The starting design was a nanobody (VHH) set against a bacterial S-adenosylmethionine tRNA ribosyltransferase, possibly a single domain of it. All structures and outcomes here are computational predictions, and none came from an assay.

Target sequence: MAAQNNDTRGSNRDVRTAIMQLLAARGPDKTICPSEAARRVRPDAWRPLLPIVREAAGQLAAAGTIVVQQGDRTVDVADARGPIRLALASGKSQQQNSQDEKPDP

Starting nanobody, numbered sequentially along the chain: EVKLVESGGGLVQPGGSLRLSCAASGSIVRFYLMGWYRQTPGKQRDLVADINDEGDTYYGDSVKGRFTISRDNTKNTVYLQMNSLKPEDTAVYYCYGEDYDEHEYWGQGTQVTVSS

The two are predicted to dock like this:
Amino acid sequence: MAAQNNDTRGSNRDVRTAIMQLLAARGPDKTICPSEAARRVRPDAWRPLLPIVREAAGQLAAAGTIVVQQGDRTVDVADARGPIRLALASGKSQQQNSQDEKPDP
Amino acid sequence: EVKLVESGGGLVQPGGSLRLSCAASGSIVRFYLMGWYRQTPGKQRDLVADINDEGDTYYGDSVKGRFTISRDNTKNTVYLQMNSLKPEDTAVYYCYGEDYDEHEYWGQGTQVTVSS
Repeated sequence: MAAQNNDTRGSNRDVRTAIMQLLAARGPDKTICPSEAARRVRPDAWRPLLPIVREAAGQLAAAGTIVVQQGDRTVDVADARGPIRLALASGKSQQQNSQDEKPDP
Repeated sequence: EVKLVESGGGLVQPGGSLRLSCAASGSIVRFYLMGWYRQTPGKQRDLVADINDEGDTYYGDSVKGRFTISRDNTKNTVYLQMNSLKPEDTAVYYCYGEDYDEHEYWGQGTQVTVSS
């Protein structure tokens, strides 16, 4: 097993970039799986990145840039069990305009 | 037991073309991803290209525009058309498959040599 003290902040940034690049290349009607993003960042050692991909997906979903899906349903990645898919949030990710972030500073 | 078998490797001159094929025996395994890695001695494997079950493709930057990946989902077979080959493409090419539970399957590799 790779050492747990690899630079996870750099890996998270690289993974977020890979997710957005792949989704941009595929367009709003397509999805990717976490392994596709992980393989783009570290093709020869991608499996240890999978938890980082899930974390990055949650951050991007919270920011409203992507959605996490299982089948046809949008899910919260923190609650998802089993395989997920990532997709761009369309220009109408919700018909509700008030997506209030309630930061707690 | 599932076994991936590559074919189509060989020696070719720069500028030439080769077509790699990879077929899975034991066809009850369904693959989400199929694709190709390559490796030169002393280096890590690089992802060359892959294709998912809906036909979406990915190409490494060094092969984009020159290589084309395709698959036949009914036969668990993936193909790599390699055009405009360069000496830098010389490597062992490994077929891989990933099922829907993220289990990986690998071929034994086929040598591609681009040399005059």

The nanobody lay across a largely basic surface of helices and loops. Its Y37, Y96, E98 and E104 converged on the target's helical R39. In CDR1, Y32 and L33 leaned on the target's E36, while in CDR2, D56 met the target's R26 and K30, and Y58 lay against R40. Framework residues Y37, Q44 and L47 engaged the target loop bearing P43 and D44, and CDR3 reached the target's W46 and R47. Every substitution below was in the nanobody, made on the running best.

The first mutant, D50I with Y58D, was far less likely to bind than the starting design, by the model. D50 had only grazed the target's R39, whereas Y58 had rested against R40. The pair moved a negative charge and removed an aromatic ring, and no reliable pose emerged to separate those effects.

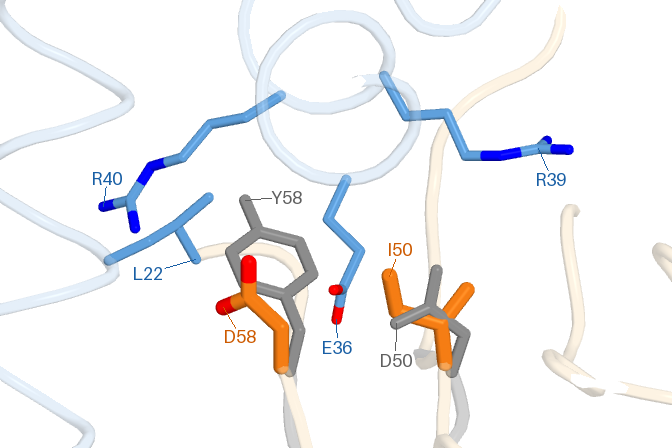
D50I and Y58D laid onto the earlier pose near the target's E36, R39 and R40, with old side chains gray, new ones orange and target residues blue. Only one of the repeated predictions is pictured each time, with dashes for its possible hydrogen bonds; the description keeps to bonds found in a majority of the models.

Y58D alone was also greatly inferior by the score, and it could not be placed with confidence. An aspartate might seem a natural partner for the target's R40, but tyrosine offers a broad face for an arginine to lie along. A short carboxylate probably could not replace that surface.

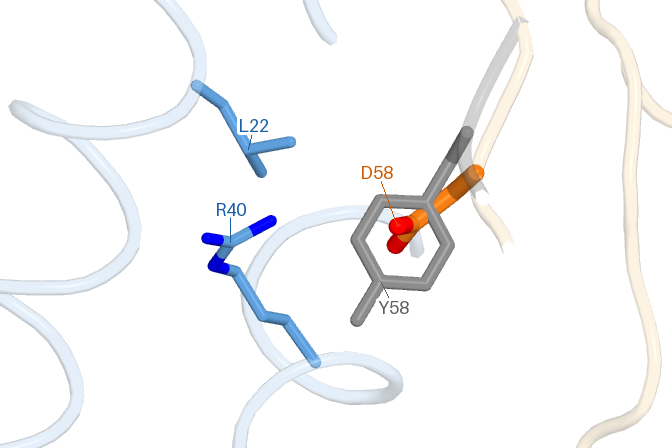
Y58D beside the target's L22 and R40.

Y32N was expected to be a stronger binder and became the running best. The tyrosine had pressed against the target's C33, E36 and R85 and hydrogen-bonded to E36, while the asparagine merely brushed C33 and R85. Lost contacts do not explain a gain, though the ring may have been crowding this spot.

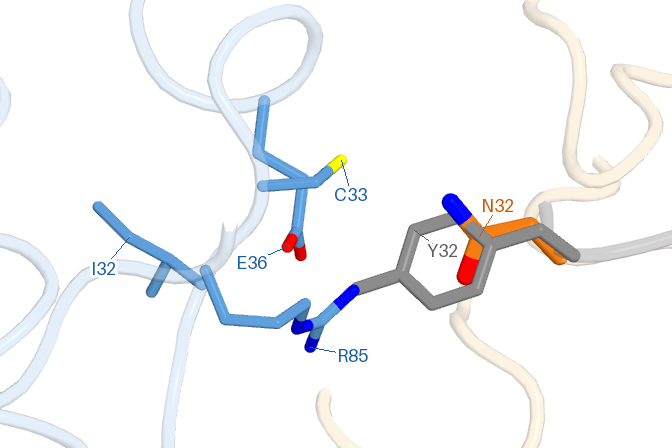
Y32N with the target's I32, C33, E36 and R85.

With L33R and E98F, the model made binding much less likely. L33 had sat against the target's E36, and E98 had made a hydrogen bond to S35 and a salt bridge to R39. Phenylalanine can do neither, and the new arginine brought positive charge toward a basic patch. Either could account for the lack of a dependable pose.

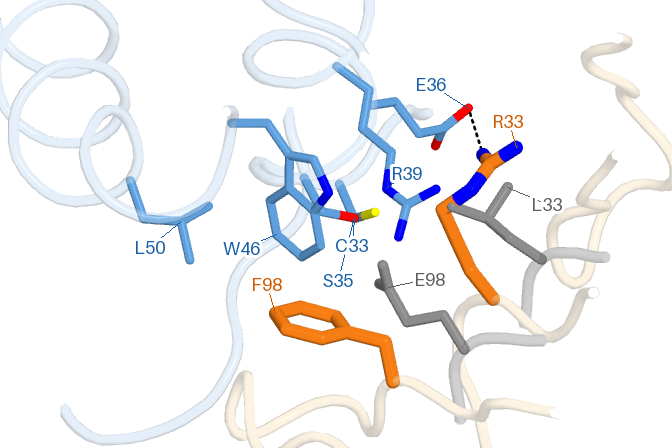
L33R and E98F among the target's C33, S35, E36 and R39.

D50H with D56F was predicted to be a far weaker binder, again without a credible pose. In the running best, D56 formed salt bridges with the target's R26 and K30, and D50 lay at the margin of R39. Both acids gave way to rings, so added bulk and lost charge were confounded.

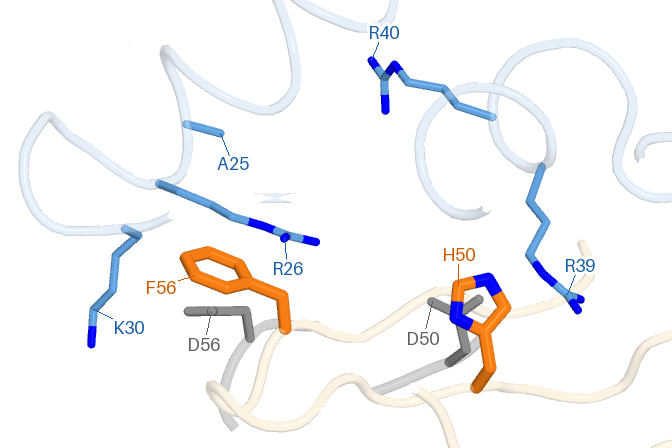
D50H and D56F near the target's R26, K30, R39 and R40.

D56S with E104D proved superior by the score, and both were carried forward. S56 still rested on the target's R26 but gave up the salt bridges to R26 and K30. D104 kept the salt bridge to R39 while losing the glutamate's hydrogen bond and packing with W46. Elsewhere, the nanobody's N52 gained packing and a hydrogen bond with E36, and the backbone of E54 bonded to K30. CDR2 may have settled more closely, although neither substitution could be credited alone.

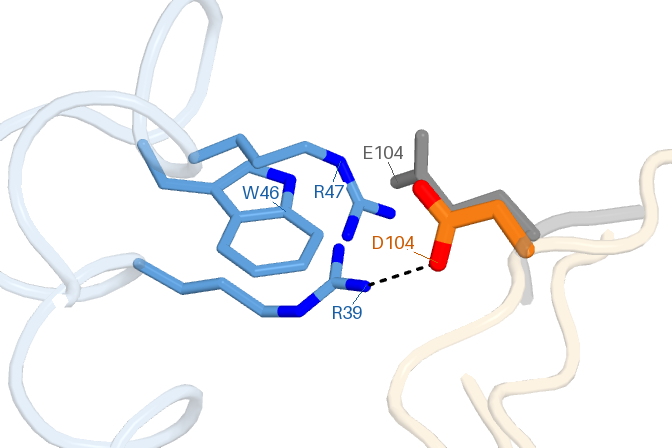
E104D with the target's R39, W46 and R47.

E54T with Y58E was expected to bind much more weakly than this new running best, and its pose was uncertain. E54 had hydrogen-bonded to the target's K30 and T31 and formed a salt bridge with R85 on the strand. Threonine lacks both the reach and the charge for that bridge. Meanwhile, another acid had replaced the ring that lay on R40.

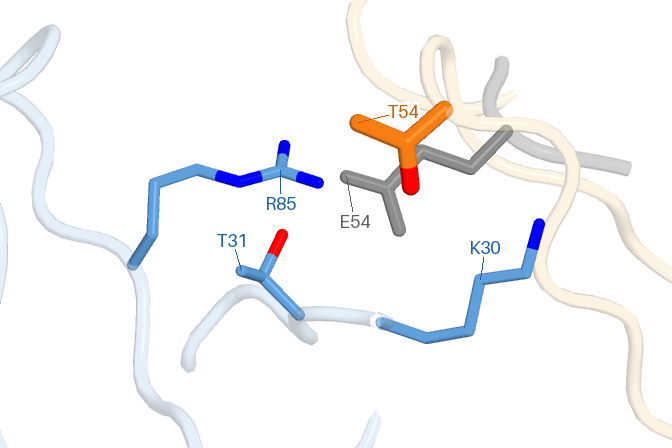
E54T beside the target's K30, T31 and R85.

D104K, on its own, was far inferior by the score and gave no trustworthy pose. It put a positive charge where aspartate had paired with the target's R39, presumably turning attraction into repulsion. Since both glutamate and aspartate had served here, charge seemed to matter more than length.

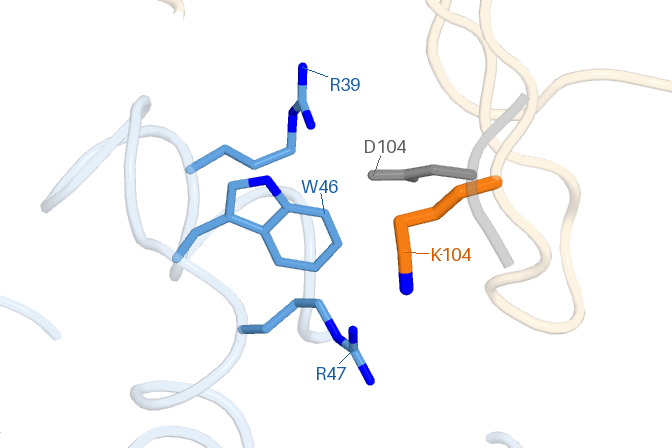
D104K near the target's R39, W46 and R47.

By the model, L33I with Y96L was much less likely to bind. This mutant did hold a pose, in which I33 lay against the target's C33 instead of E36, and L96 met R39 as the tyrosine had. Isoleucine branches closer to the backbone than leucine and may have fitted differently, but these modest shifts hardly explained so large a drop.

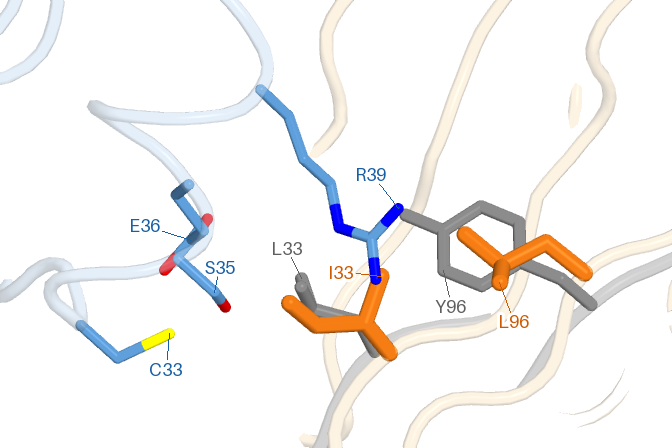
L33I and Y96L with the target's C33, S35, E36 and R39.

A far weaker binder was predicted for L33M with D50A, which could not be positioned reliably. Methionine offered a more flexible chain where leucine had rested on the target's E36, and alanine removed the acid at the edge of R39. Which mattered more remained unclear.

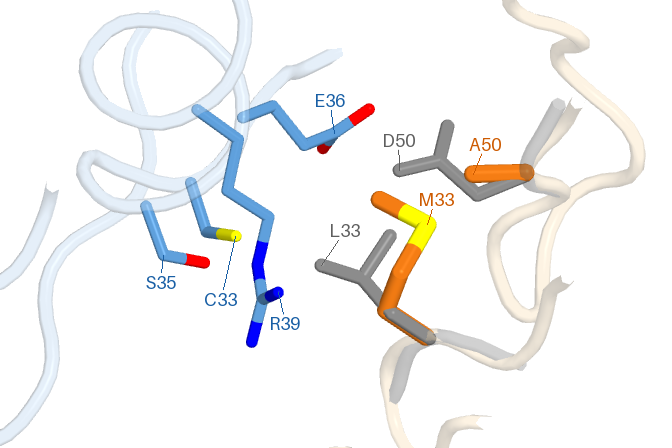
L33M and D50A laid onto the earlier pose by the target's C33, E36 and R39.

I28S with L33Y came out markedly inferior by the score, with no settled pose. I28 had made no consistent contact with the target, so any effect there was probably indirect, perhaps through the shape of CDR1. At position 33, a tyrosine may have been too large for the space beside the target's E36.

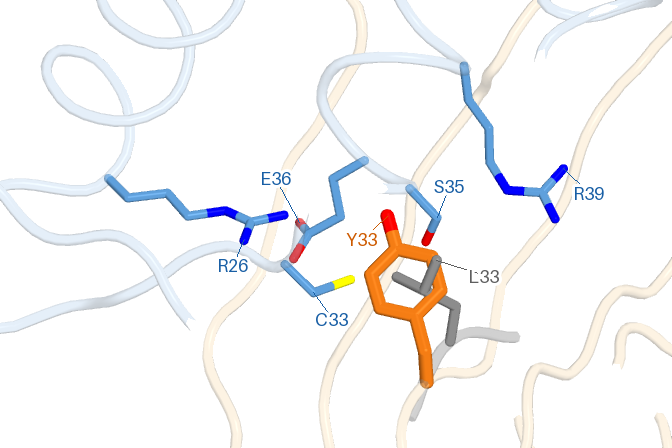
L33Y near the target's C33, S35, E36 and R39.

Y96I with Y100G was more likely to bind, by the model, and took over as the running best. I96 only skimmed the target's R39, where the tyrosine had packed, and position 100 remained at the fringe of P83. The nanobody's N32 now sat against C33 and its L33 against R39, although D50 came close to the like-charged E36. Shedding the CDR3 rings may have let CDR1 seat better, but their separate contributions were unknown.

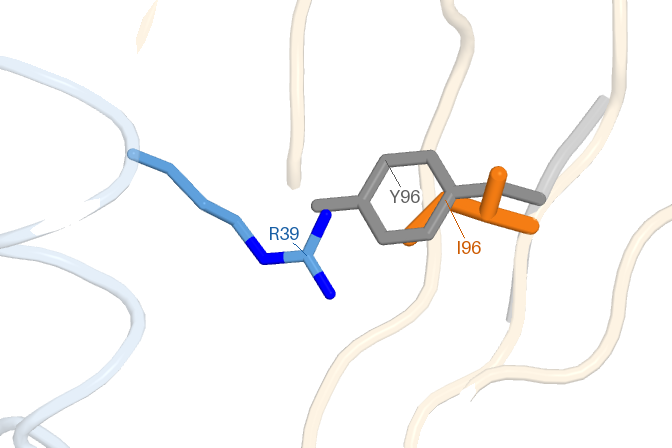
Y96I beside the target's R39.

N52H with E54D was expected to be a much weaker binder, and no convincing pose was found. N52 had hydrogen-bonded to the target's E36 and the backbone of T31, while E54 spanned K30, T31 and R85. Histidine is bulkier than asparagine, and aspartate keeps the charge of glutamate with less reach, which suggested that this network depended on exact geometry.

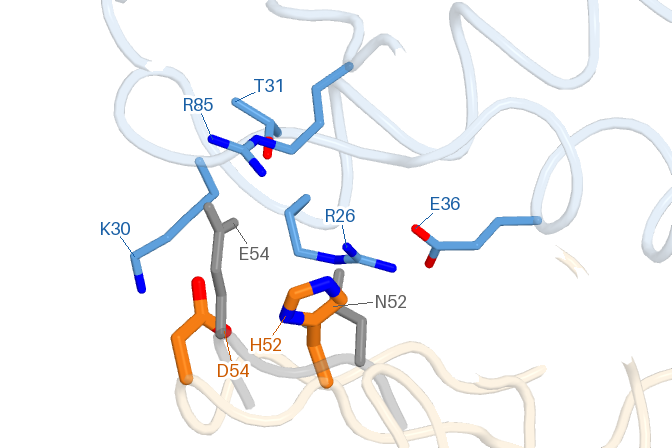
N52H and E54D among the target's K30, T31, E36 and R85.

Y58D, tried on the current running best, was again far less likely to bind in the model. The tyrosine had still been lying against the target's R40, and without it the pose was once more undefined. The changes accumulated elsewhere had apparently not made the ring dispensable.

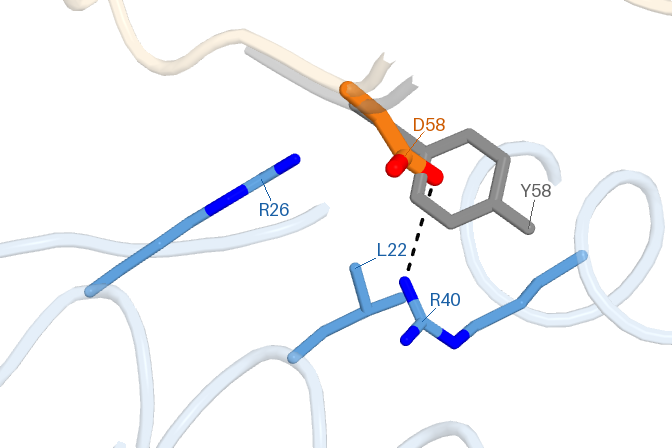
Y58D with the target's L22, R26 and R40.

The score put T57I with I96A well below the running best, and the mutant had no reliable placement. T57 had made only glancing contact with the target's R26, as had I96 with R39. Such light contacts did not explain the result, though the nanobody's own packing may have suffered.

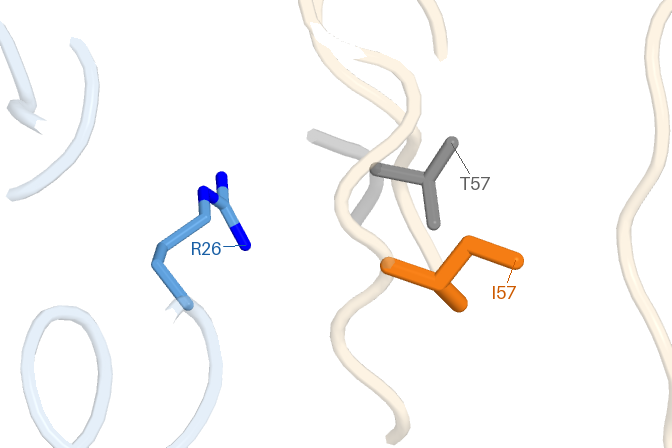
T57I beside the target's R26.

S56G with I96S was predicted to bind far more weakly. G56 made a backbone hydrogen bond to the target's R26 in place of the serine's packing, and S96 stayed at the edge of R39. The nanobody's D50 gained a salt bridge to R26, and Y58 reached L22 and A25. However, L33 left R39, and Y37 lost its hydrogen bonds to R39 and the backbone of P43. The nanobody seemed to have shifted toward R26 at the expense of its central hold.

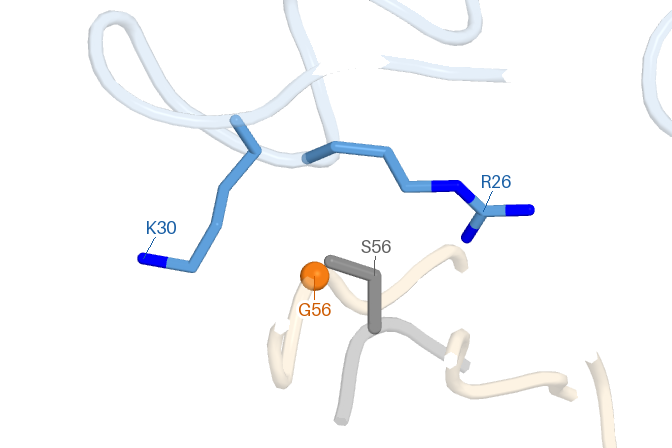
S56G near the target's R26 and K30.

N52S with I96Y was heavily inferior by the score and yielded no firm pose. Serine was probably too short to link the target's T31 and E36 as asparagine had. Tyrosine at 96, next to R39, had been tolerated in earlier designs, though never alongside G100, so its share was uncertain.

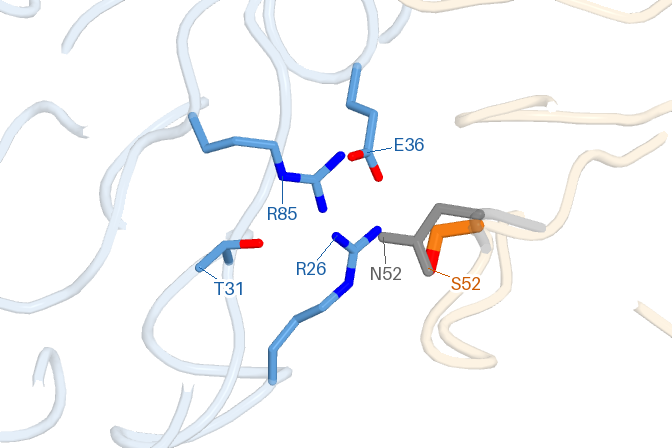
N52S with the target's R26, T31, E36 and R85.

The best design overall carried Y32N, D56S, Y96I, Y100G and E104D. It was expected to be a much stronger binder than the start, and its interface was modelled with confidence.

Final sequence: EVKLVESGGGLVQPGGSLRLSCAASGSIVRFNLMGWYRQTPGKQRDLVADINDEGSTYYGDSVKGRFTISRDNTKNTVYLQMNSLKPEDTAVYYCIGEDGDEHDYWGQGTQVTVSS

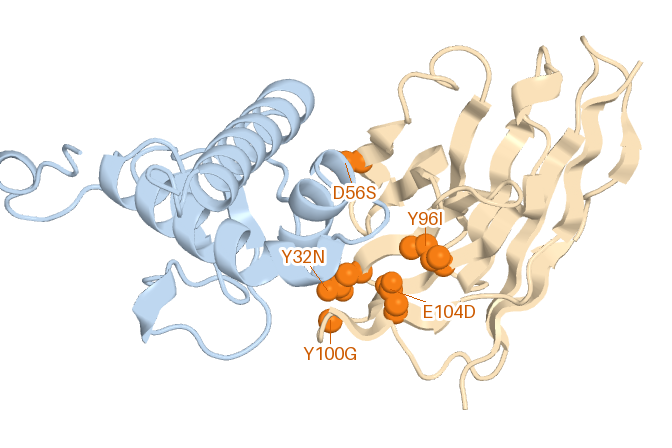
The final complex, with the target pale blue, the nanobody pale orange and the side chains that differ from the start as orange spheres.

Taken together, the predictions favored a binder built around the target's R39, with acids at 98 and 104 for salt bridges, Y37 for a hydrogen bond, and L33 and L47 for packing. They also favored a tyrosine at 58 against the target's R40, and a polar CDR2 in which N52 linked T31 and E36, E54 reached K30, T31 and R85, and D53 also paired with R85. The framework's hold on the target's P43 and D44, and that of E102 on R47 and L50, remained in the best design but were never probed directly.

Smaller side chains were favored at binder position 32 and, in paired substitutions, at 56, 96 and 100, although mutants that trimmed 96 to alanine or serine fared badly. The clearest things to avoid were a positive charge at 104 and an aspartate in place of the ring at 58. Every mutant that altered L33, D50, N52, E54 or E98 was also predicted to bind much more weakly, but always with a second substitution present, so the case for keeping each was less direct. Basic as this surface was, the model favored acids only where they fitted, with close packing around the arginines.